A loop arginine, flanked by a histidine and a glutamate, marks the site on this target, a DUF5915 domain-containing protein from Actinomycetes. The binder is an antibody Fv, numbered sequentially along each chain. All structures are computed, and every effect comes from comparing predicted interfaces rather than from measurement.

Target sequence: MASEAGATLALDLDLTPELRRAGLARDAIRLIQETRKNSGLEATDRIRLRYQPHREEAARALVEHRTLVADEVLATDCAEGTPTWPDAESFTDEPLGLTFGSAAHEVLAPGPERAPG

Starting design: VH: EVQLQESGPSLVKPSQTLSLTCSVTGDSVTNDHWSWIRKFPGNKLEYMGYIDDDGDTIYHPSLKSRISITRDTSKNQYYLQLNSVTTEDTATYYCASSVGSVWGAGTTVTVSS VL: DIVLTQSPATLSVTPGDSVSLSCRASQSLDDDLHWYQQKSHESPRLLIKYVDALASGIPSRFSGSGSGTDFTLSINSVETEDFGMYFCQQTDKDPRTFGGGTKLEIK

Folding the sequences together gives this model.
């Protein structure tokens, strides 16, 4: 079933713009998830996300697929723009045409810092 | 940072060809849709056409017999050529990207005898 | 060609007022509707892309809404730097087209 669907898409050879944009959205997810891991986040940690696409195709992809992106990367606050959070980490991927900044989802402090261990 | 700059003549005679250049810095001319847009006296905007990342072009149907948009990847420039101009082609011409809305400053072209 | 009809043609307001600018499309659009501001002697500036996505660096007093054929740009508490021309643009169908504009002026 999946291979036959894939074969049909291959017969539509030069990709629809919609298929290219879906691929770009999945590439953005993959990049953000790699950044989560490299920052030491656990798989279930939530983030706040700001993104700045600087190519039309990336901008359309993120608007069309923003719910998918937010859900897959566990972003509770996802919008276009520049992050204002003092702990935000930013990354630019030139091939994708995307800059994003993220921070762990801010929660109220549970009280004095707990002892390590 | 992406910047766009138009260059070309400010005065063109009727029946001649208008040729404009857009110089792109801070991004590759192959990485996005690159547009020509003009603003007529009276504040009316017309999207003339674009060249996409594959080098394919889309033109406004009213212009397609007279317009050509091309690019030179080695100079990182793209171009507008509009043949057989009339006084109705008098306008301010802009080059623009579509994302982030990077626009050149615009160049006013007058078509006059 | 998809015709975008903007109304009103001119809107006279006092700083601090909240306003809404209308853009109506001759055919139903997907989310490919964008808003620009153009002040005298300047290039257009993107405000809102894809109906409701605020462009980078644009103040949050600007917002967009709508679907189908009816779209709105809202400015909450107009500031003096907001006066100028506002254009909608569709990129859903070729040729891409602009609306005729709304002039926001001080009165």
């Amino acid at each position: 079933m999946a291979s036959e669907a894939g074969a049909t898409l291959a017969l539509d050879l030069d990709l629809t713009p919609e298929l290219r944009r879906a691929g770009l959205a999945r590439d953005a997810i993959r990049l953000i998830q790699e950044t989560r891991k490299n920052s030491g986040l656990e798989a279930t940690d939530r983030i706040r996300l700001r993104y700045q696409p600087h190519r039309e195709e990336a901008a359309r992809a993120l608007v069309e697929h923003r719910t998918l992106v937010a859900d897959e990367v566990l972003a509770t606050d996802c919008a276009e723009g520049t992050p204002t959070w003092p702990d935000a980490e930013s990354f630019t991927d030139e091939p994708l045409g995307l800059t994003f900044g993220s921070a762990a989802h801010e929660v109220l402090a549970p009280g004095p810092e707990r002892a390590p261990g | 940072e992406v910047q766009l700059q138009e260059s070309g003549p400010s005065l063109v005679k009727p029946s001649q060809t208008l040729s404009l250049t857009c110089s792109v810095t801070g991004d590759s001319v192959t990485n996005d849709h690159w547009s020509w847009i003009r603003k007529f006296p009276g504040n009316k905007l017309e999207y003339m056409g674009y060249i996409d990342d594959d080098g394919d072009t889309i033109y406004h149907p009213s212009l397609k017999s007279r317009i050509s948009i091309t690019r030179d990847t080695s100079k990182n420039q793209y171009y507008l050529q509009l043949n057989s101009v009339t006084t109705e082609d008098t306008a301010t011409y802009y080059c623009a990207s579509s994302v982030g809305s990077v626009w050149g400053a615009g160049t006013t072209v007058t078509v006059s005898s | 060609d998809i015709v975008l009809t903007q109304s009103p043609a001119t809107l006279s307001v006092t700083p601090g007022d909240s306003v809404s600018l209308s853009c109506r499309a001759s055919q139903s659009l997907d989310d490919d509707l964008h808003w620009y501001q153009q002040k005298s002697h300047e290039s257009p500036r993107l405000l809102i892309k894809y109906v409701d996505a605020l462009a980078s660096g644009i103040p949050s007093r600007f917002s967009g809404s709508g679907s189908g054929t009816d779209f709105t740009l809202s400015i909450n508490s107009v500031e003096t730097e907001d006066f100028g021309m506002y254009f909608c643009q569709q990129t859903d169908k070729d040729p891409r087209t602009f609306g005729g504009g709304t002039k926001l002026e001080i009165k």

At the start, the heavy-chain loops lie against the target's Arg55 and Glu56. Light-chain Tyr50 covers the target helix at Ala59, Arg60 and Val63, while light-chain Asp32, Lys49 and Arg96 form salt bridges with the target's Arg60, Glu80 and Glu56, respectively. This design is the first baseline, and only edits that improve on the baseline carry forward.

## Round 1

Heavy-chain His33→Asp lowers predicted affinity. The CDR-H1 histidine only grazes the target's Glu56, and the variant has no reliable pose. Placing one carboxylate near another may be the cost.

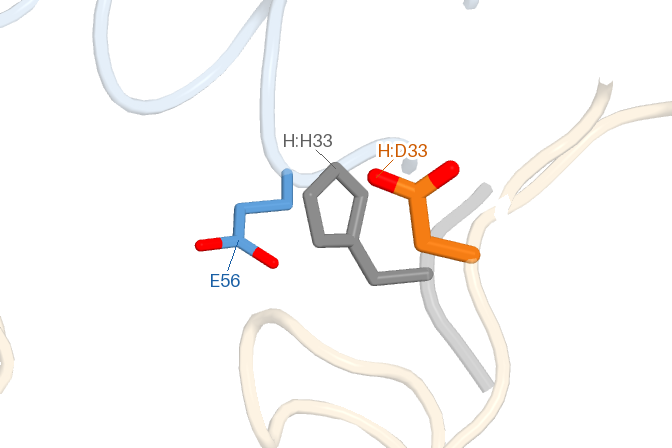
Heavy-chain His33→Asp near target Glu56, overlaid on the earlier pose, with the old side chain gray, the new one orange and the target blue. The close-ups each come from a single predicted structure, whose polar contacts are dashed; only those that persist from model to model count as bonds in the text.

## Round 2

With heavy-chain Asn31→Arg + His33→Asp + Asp53→His, predicted affinity rises. Arg31 gives up the asparagine's backbone hydrogen bond and packing with the target's Arg55, instead lying against His54 and Thr92 and forming a salt bridge with Glu94. In CDR-H2, His53 hydrogen-bonds to and rests on the target's Arg55, where the aspartate had no lasting contact. Asp33 only brushes the target's His54 and Arg55.

Nearby, heavy-chain Asp32 gains a hydrogen bond to target His54 and light-chain Asp30 a backbone one to target Arg60, while heavy-chain Ser98 loosens from target Glu56. Since Asp33 alone was unfavorable, the gain probably involves one or both of the other edits. All three enter the baseline.

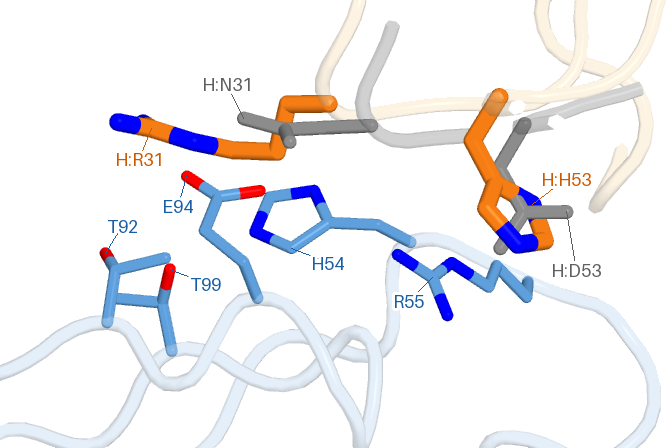
Heavy-chain Asn31→Arg + Asp53→His by target His54, Arg55, Thr92 and Glu94, with the old binder overlaid on the new pose.

## Round 3

Predicted affinity falls sharply for heavy-chain Asp32→Thr + light-chain Tyr50→Gln. In the baseline, Asp32 hydrogen-bonds to the target's His54, and Tyr50 of CDR-L2 covers the target helix while hydrogen-bonding to the Glu56 backbone. The variant's placement is uncertain. Losing the broad aromatic ring is a plausible cause, though the edits cannot be separated.

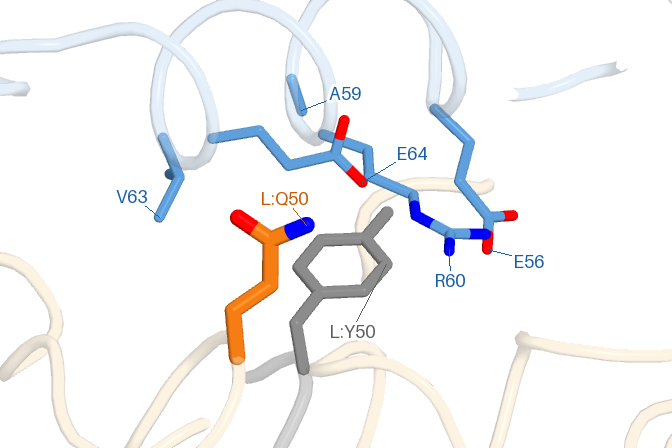
Light-chain Tyr50→Gln by target Glu56, Ala59, Arg60 and Val63.

## Round 4

Heavy-chain Val99→Lys brings a large fall in predicted affinity. This CDR-H3 valine sits against the target's Arg55 and Glu56, and no dependable pose emerges with lysine. A long, charged chain may fit poorly where a compact, nonpolar one rested.

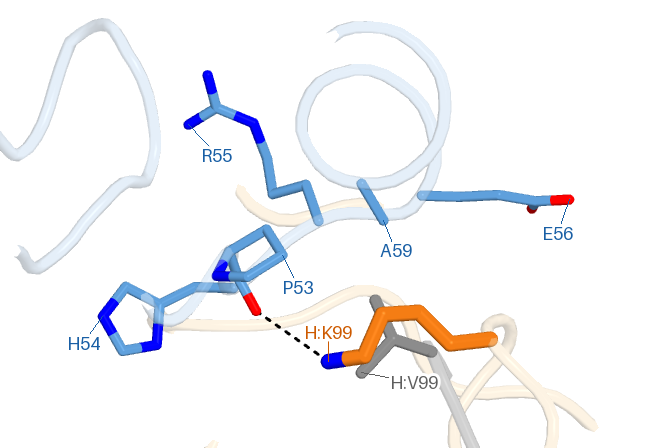
Heavy-chain Val99→Lys by target Pro53, Arg55 and Glu56.

## Round 5

For heavy-chain Asp27→Leu + light-chain Ala53→Tyr, predicted affinity drops steeply. Asp27 of CDR-H1 hardly reaches the target's His54, whereas Ala53 of CDR-L2 lies against its Val63. The pose is unresolved, but a ring replacing a methyl group could crowd the helix.

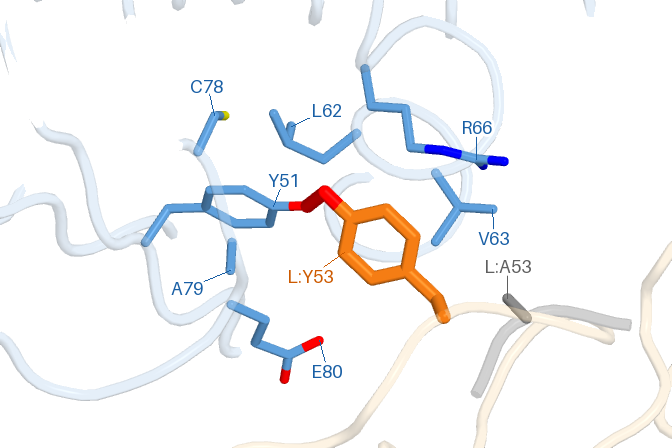
Light-chain Ala53→Tyr by target Leu62, Val63 and Arg66.

## Round 6

Heavy-chain Ser98→Asn + light-chain Ala53→Trp + light-chain Arg96→Tyr sends predicted affinity far down. Ser98 of CDR-H3 only skims the target's Glu56, but Arg96 of CDR-L3 forms a salt bridge with it that tyrosine cannot. Tryptophan also adds bulk where alanine meets the target's Val63. Without a trustworthy pose, any of the three could be responsible.

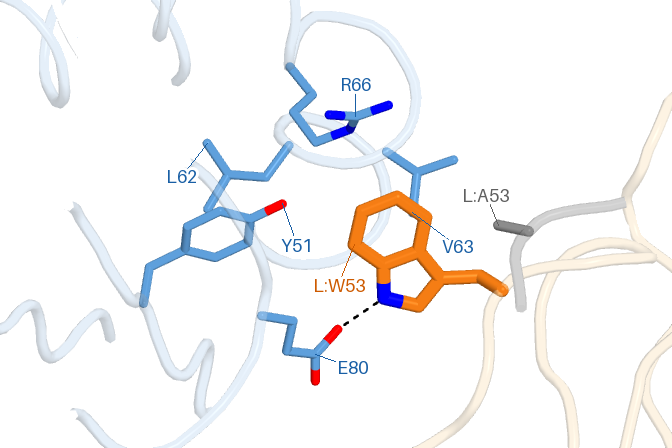
Light-chain Ala53→Trp by target Leu62, Val63 and Arg66.

## Round 7

Under heavy-chain Asp32→Thr + light-chain Tyr50→Asp, predicted affinity falls heavily. The edits replace a hydrogen-bond partner of the target's His54 and the ring over its helix, leaving no settled pose. Aspartate covers little nonpolar surface and would put negative charge near the target's Glu56, which may contribute.

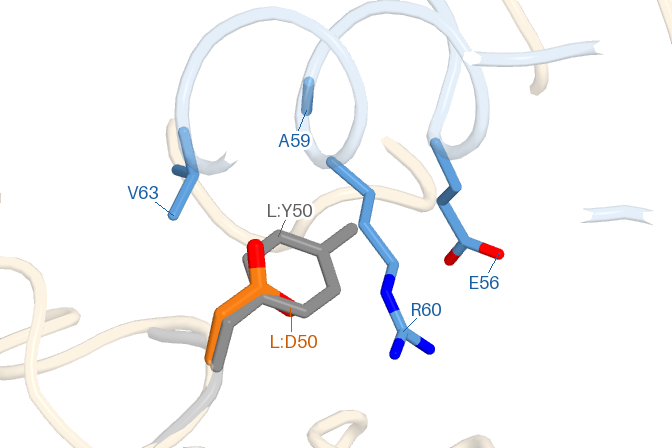
Light-chain Tyr50→Asp by target Glu56, Ala59, Arg60 and Val63, overlaid on the earlier pose.

## Round 8

Light-chain Asp32→Trp + Tyr50→Asp cuts predicted affinity sharply. Tryptophan cannot keep the CDR-L1 aspartate's salt bridge with the target's Arg60, and the tyrosine that lies on the same arginine is gone too. The pose is unreliable, plausibly because two contacts with one residue disappear together.

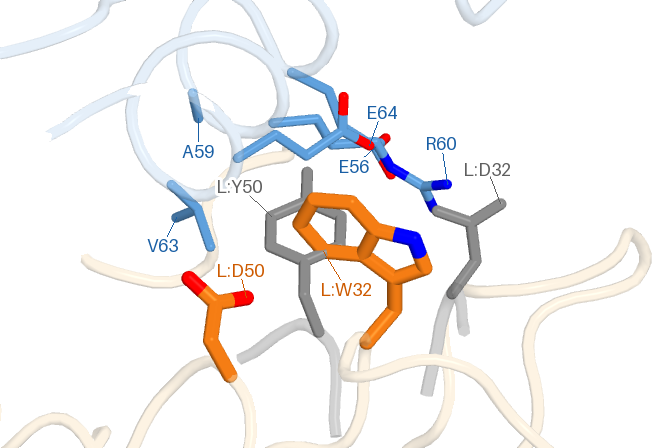
Light-chain Asp32→Trp + Tyr50→Asp by target Ala59, Arg60 and Val63.

## Round 9

Predicted affinity rises with heavy-chain Asp32→Phe + light-chain Asp31→Ile. Phe32 still lies against the target's His54, without the aspartate's hydrogen bond. In CDR-L1, Ile31 rests on the target's Arg60, which Asp31 scarcely reached, although light-chain Asp30 loses its backbone hydrogen bond there. Histidine's ring and arginine's carbon stem both offer packing surface, which may explain why nonpolar side chains suit these spots. The pair joins the baseline, with the credit undivided.

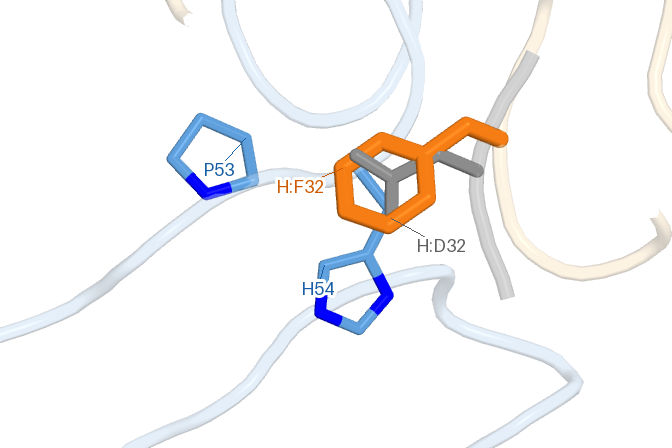
Heavy-chain Asp32→Phe by target Pro53 and His54.

## Round 10

On this baseline, heavy-chain Val99→Lys lowers predicted affinity. Lysine hydrogen-bonds to the target's Pro53 backbone and forms a salt bridge with its Glu80, and light-chain Asp30 settles against target Arg60. The valine's packing on target Arg55 and Glu56 is lost, and the new polar contacts apparently do not repay it.

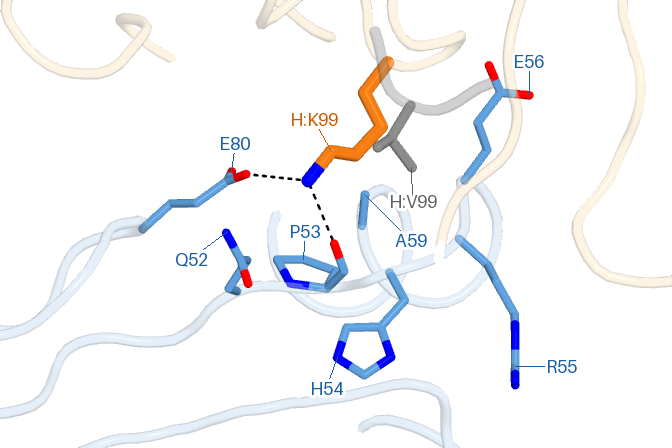
Heavy-chain Val99→Lys by target Pro53, Arg55, Glu56 and Glu80.

## Round 11

Heavy-chain Val99→Lys + light-chain Arg96→Lys produces a steep fall in predicted affinity. Lys99 trades the valine's packing for a hydrogen bond to the target's Pro53 backbone, without bridging to Glu80. Lys96 keeps the salt bridge with target Glu56 and light-chain Asp30 packs against target Arg60, but light-chain Tyr50 loses its hydrogen bond to the Glu56 backbone. The drop exceeds that for Lys99 alone, suggesting that arginine's broad guanidinium group supplies more than charge.

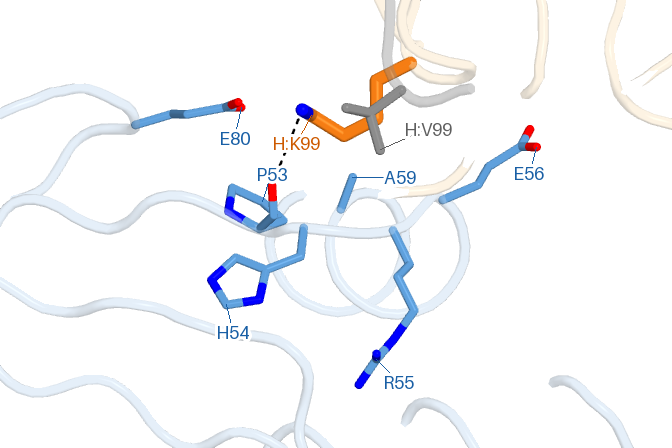
Heavy-chain Val99→Lys by target Pro53, Arg55, Glu56 and Glu80.

## Round 12

With heavy-chain Val99→Lys + light-chain Ala53→Val, predicted affinity falls. Lys99 leaves the target's Arg55 but contacts its Pro53 backbone, Glu56 and Glu80. Val53 only grazes the target's Val63 and Arg66, where alanine sat snugly on Val63.

Heavy-chain Asp33 gains a hydrogen bond to the target's Glu56 backbone, while light-chain Tyr50 loses its own, along with its contact with target Ala59. Heavy-chain His53 also loses its hydrogen bond to target Arg55. Lys99 is already unfavorable alone, so Val53's share is unclear.

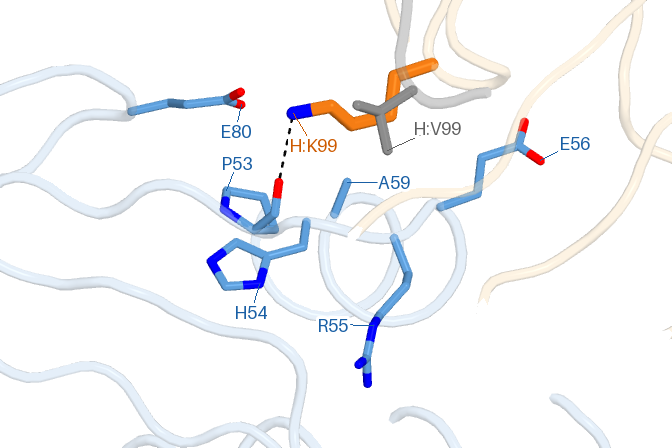
Heavy-chain Val99→Lys by target Pro53, Arg55, Glu56 and Glu80.

## Round 13

Heavy-chain Ser98→Val raises predicted affinity. Both residues lie against the target's Glu56, so the contacts do not explain the gain. Valine may simply cover the glutamate's carbon stem better. This edit is carried into the baseline.

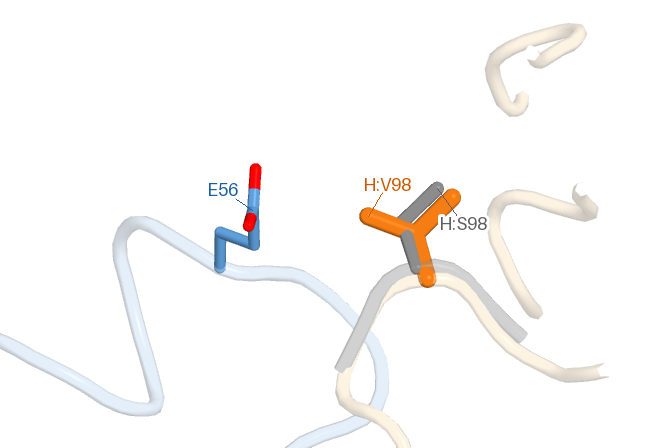
Heavy-chain Ser98→Val by target Glu56.

## Round 14

Predicted affinity drops far with heavy-chain Asp33→Ile + light-chain Asp30→Asn + light-chain Asp32→Glu. In the current baseline, Asp33 rests on the target's Arg55, and both light-chain aspartates form salt bridges with its Arg60. The variant cannot be placed with confidence. Removing two negative charges and moving a third outward may weaken the hold on both arginines.

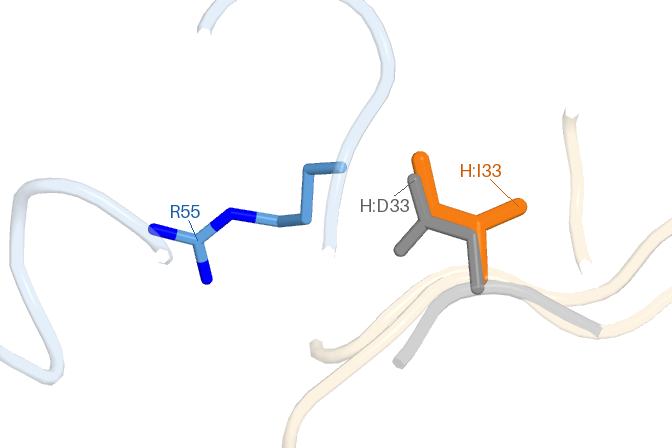
Heavy-chain Asp33→Ile by target Arg55, overlaid on the earlier pose.

## Round 15

Heavy-chain Val99→Lys, now beside Val98, makes predicted affinity fall. Lysine exchanges packing on the target's Arg55 and Glu56 for a hydrogen bond to its Pro53 backbone and a salt bridge with Glu80. Light-chain Asp52 gains a salt bridge with target Arg66, while light-chain Tyr50 slips off target Ala59. Close packing again appears to outweigh added charge pairs.

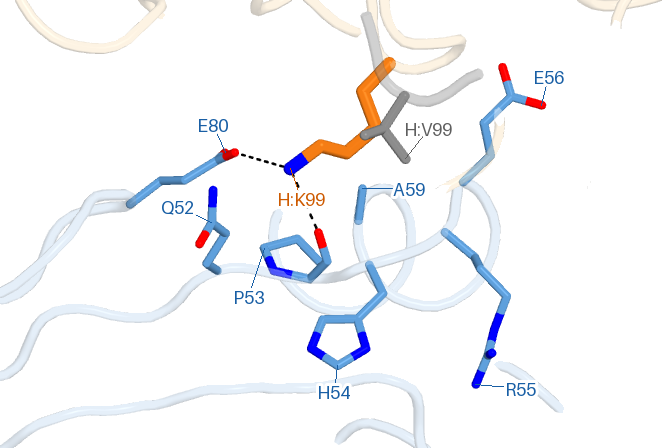
Heavy-chain Val99→Lys by target Pro53, Arg55, Glu56 and Glu80.

## The resulting design

The best design is the round 13 baseline, carrying heavy-chain Asn31→Arg + Asp32→Phe + His33→Asp + Asp53→His + Ser98→Val and light-chain Asp31→Ile. Its modelled interface is confident, and its predicted affinity is far above that of the start.

Final design: VH: EVQLQESGPSLVKPSQTLSLTCSVTGDSVTRFDWSWIRKFPGNKLEYMGYIDHDGDTIYHPSLKSRISITRDTSKNQYYLQLNSVTTEDTATYYCASVVGSVWGAGTTVTVSS VL: DIVLTQSPATLSVTPGDSVSLSCRASQSLDIDLHWYQQKSHESPRLLIKYVDALASGIPSRFSGSGSGTDFTLSINSVETEDFGMYFCQQTDKDPRTFGGGTKLEIK

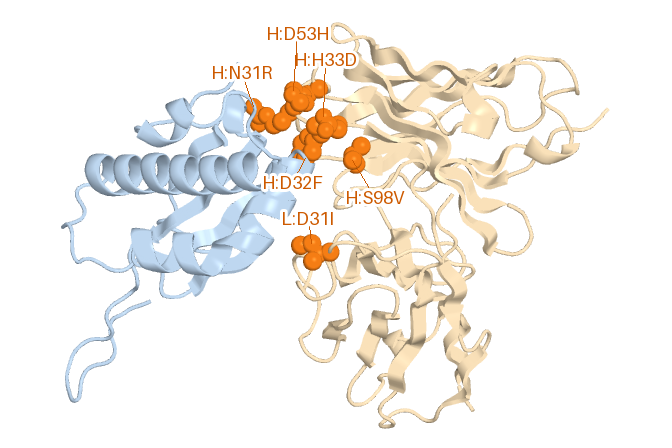
The whole final complex, with the target pale blue, the binder pale orange and side chains that differ from the start as orange spheres.

## What this target wants

On the heavy chain, the predictions favor compact, nonpolar valines at 98 and 99, against the target's Glu56 and Arg55. These are the only preferences supported by single edits. The predictions also favor Arg31 reaching target Glu94, Phe32 against target His54, and His53 and Asp33 by target Arg55, though these arrived in combinations and Asp33 alone was unfavorable.

On the light chain, they favor surrounding the target's Arg60 with acidic Asp30 and Asp32 and nonpolar Ile31. Aromatic Tyr50 and small Ala53 cover the helix around target Val63, while positive Arg96 and framework Lys49 pair with target Glu56 and Glu80. Lys49 was never varied.

The predictions disfavor lysine at heavy-chain 99 on every baseline tried, even when it adds a salt bridge. With less certainty, since other edits came along, they also disfavor replacing light-chain Tyr50 or Arg96, enlarging light-chain Ala53, and disturbing the aspartates that pair with the target's Arg60.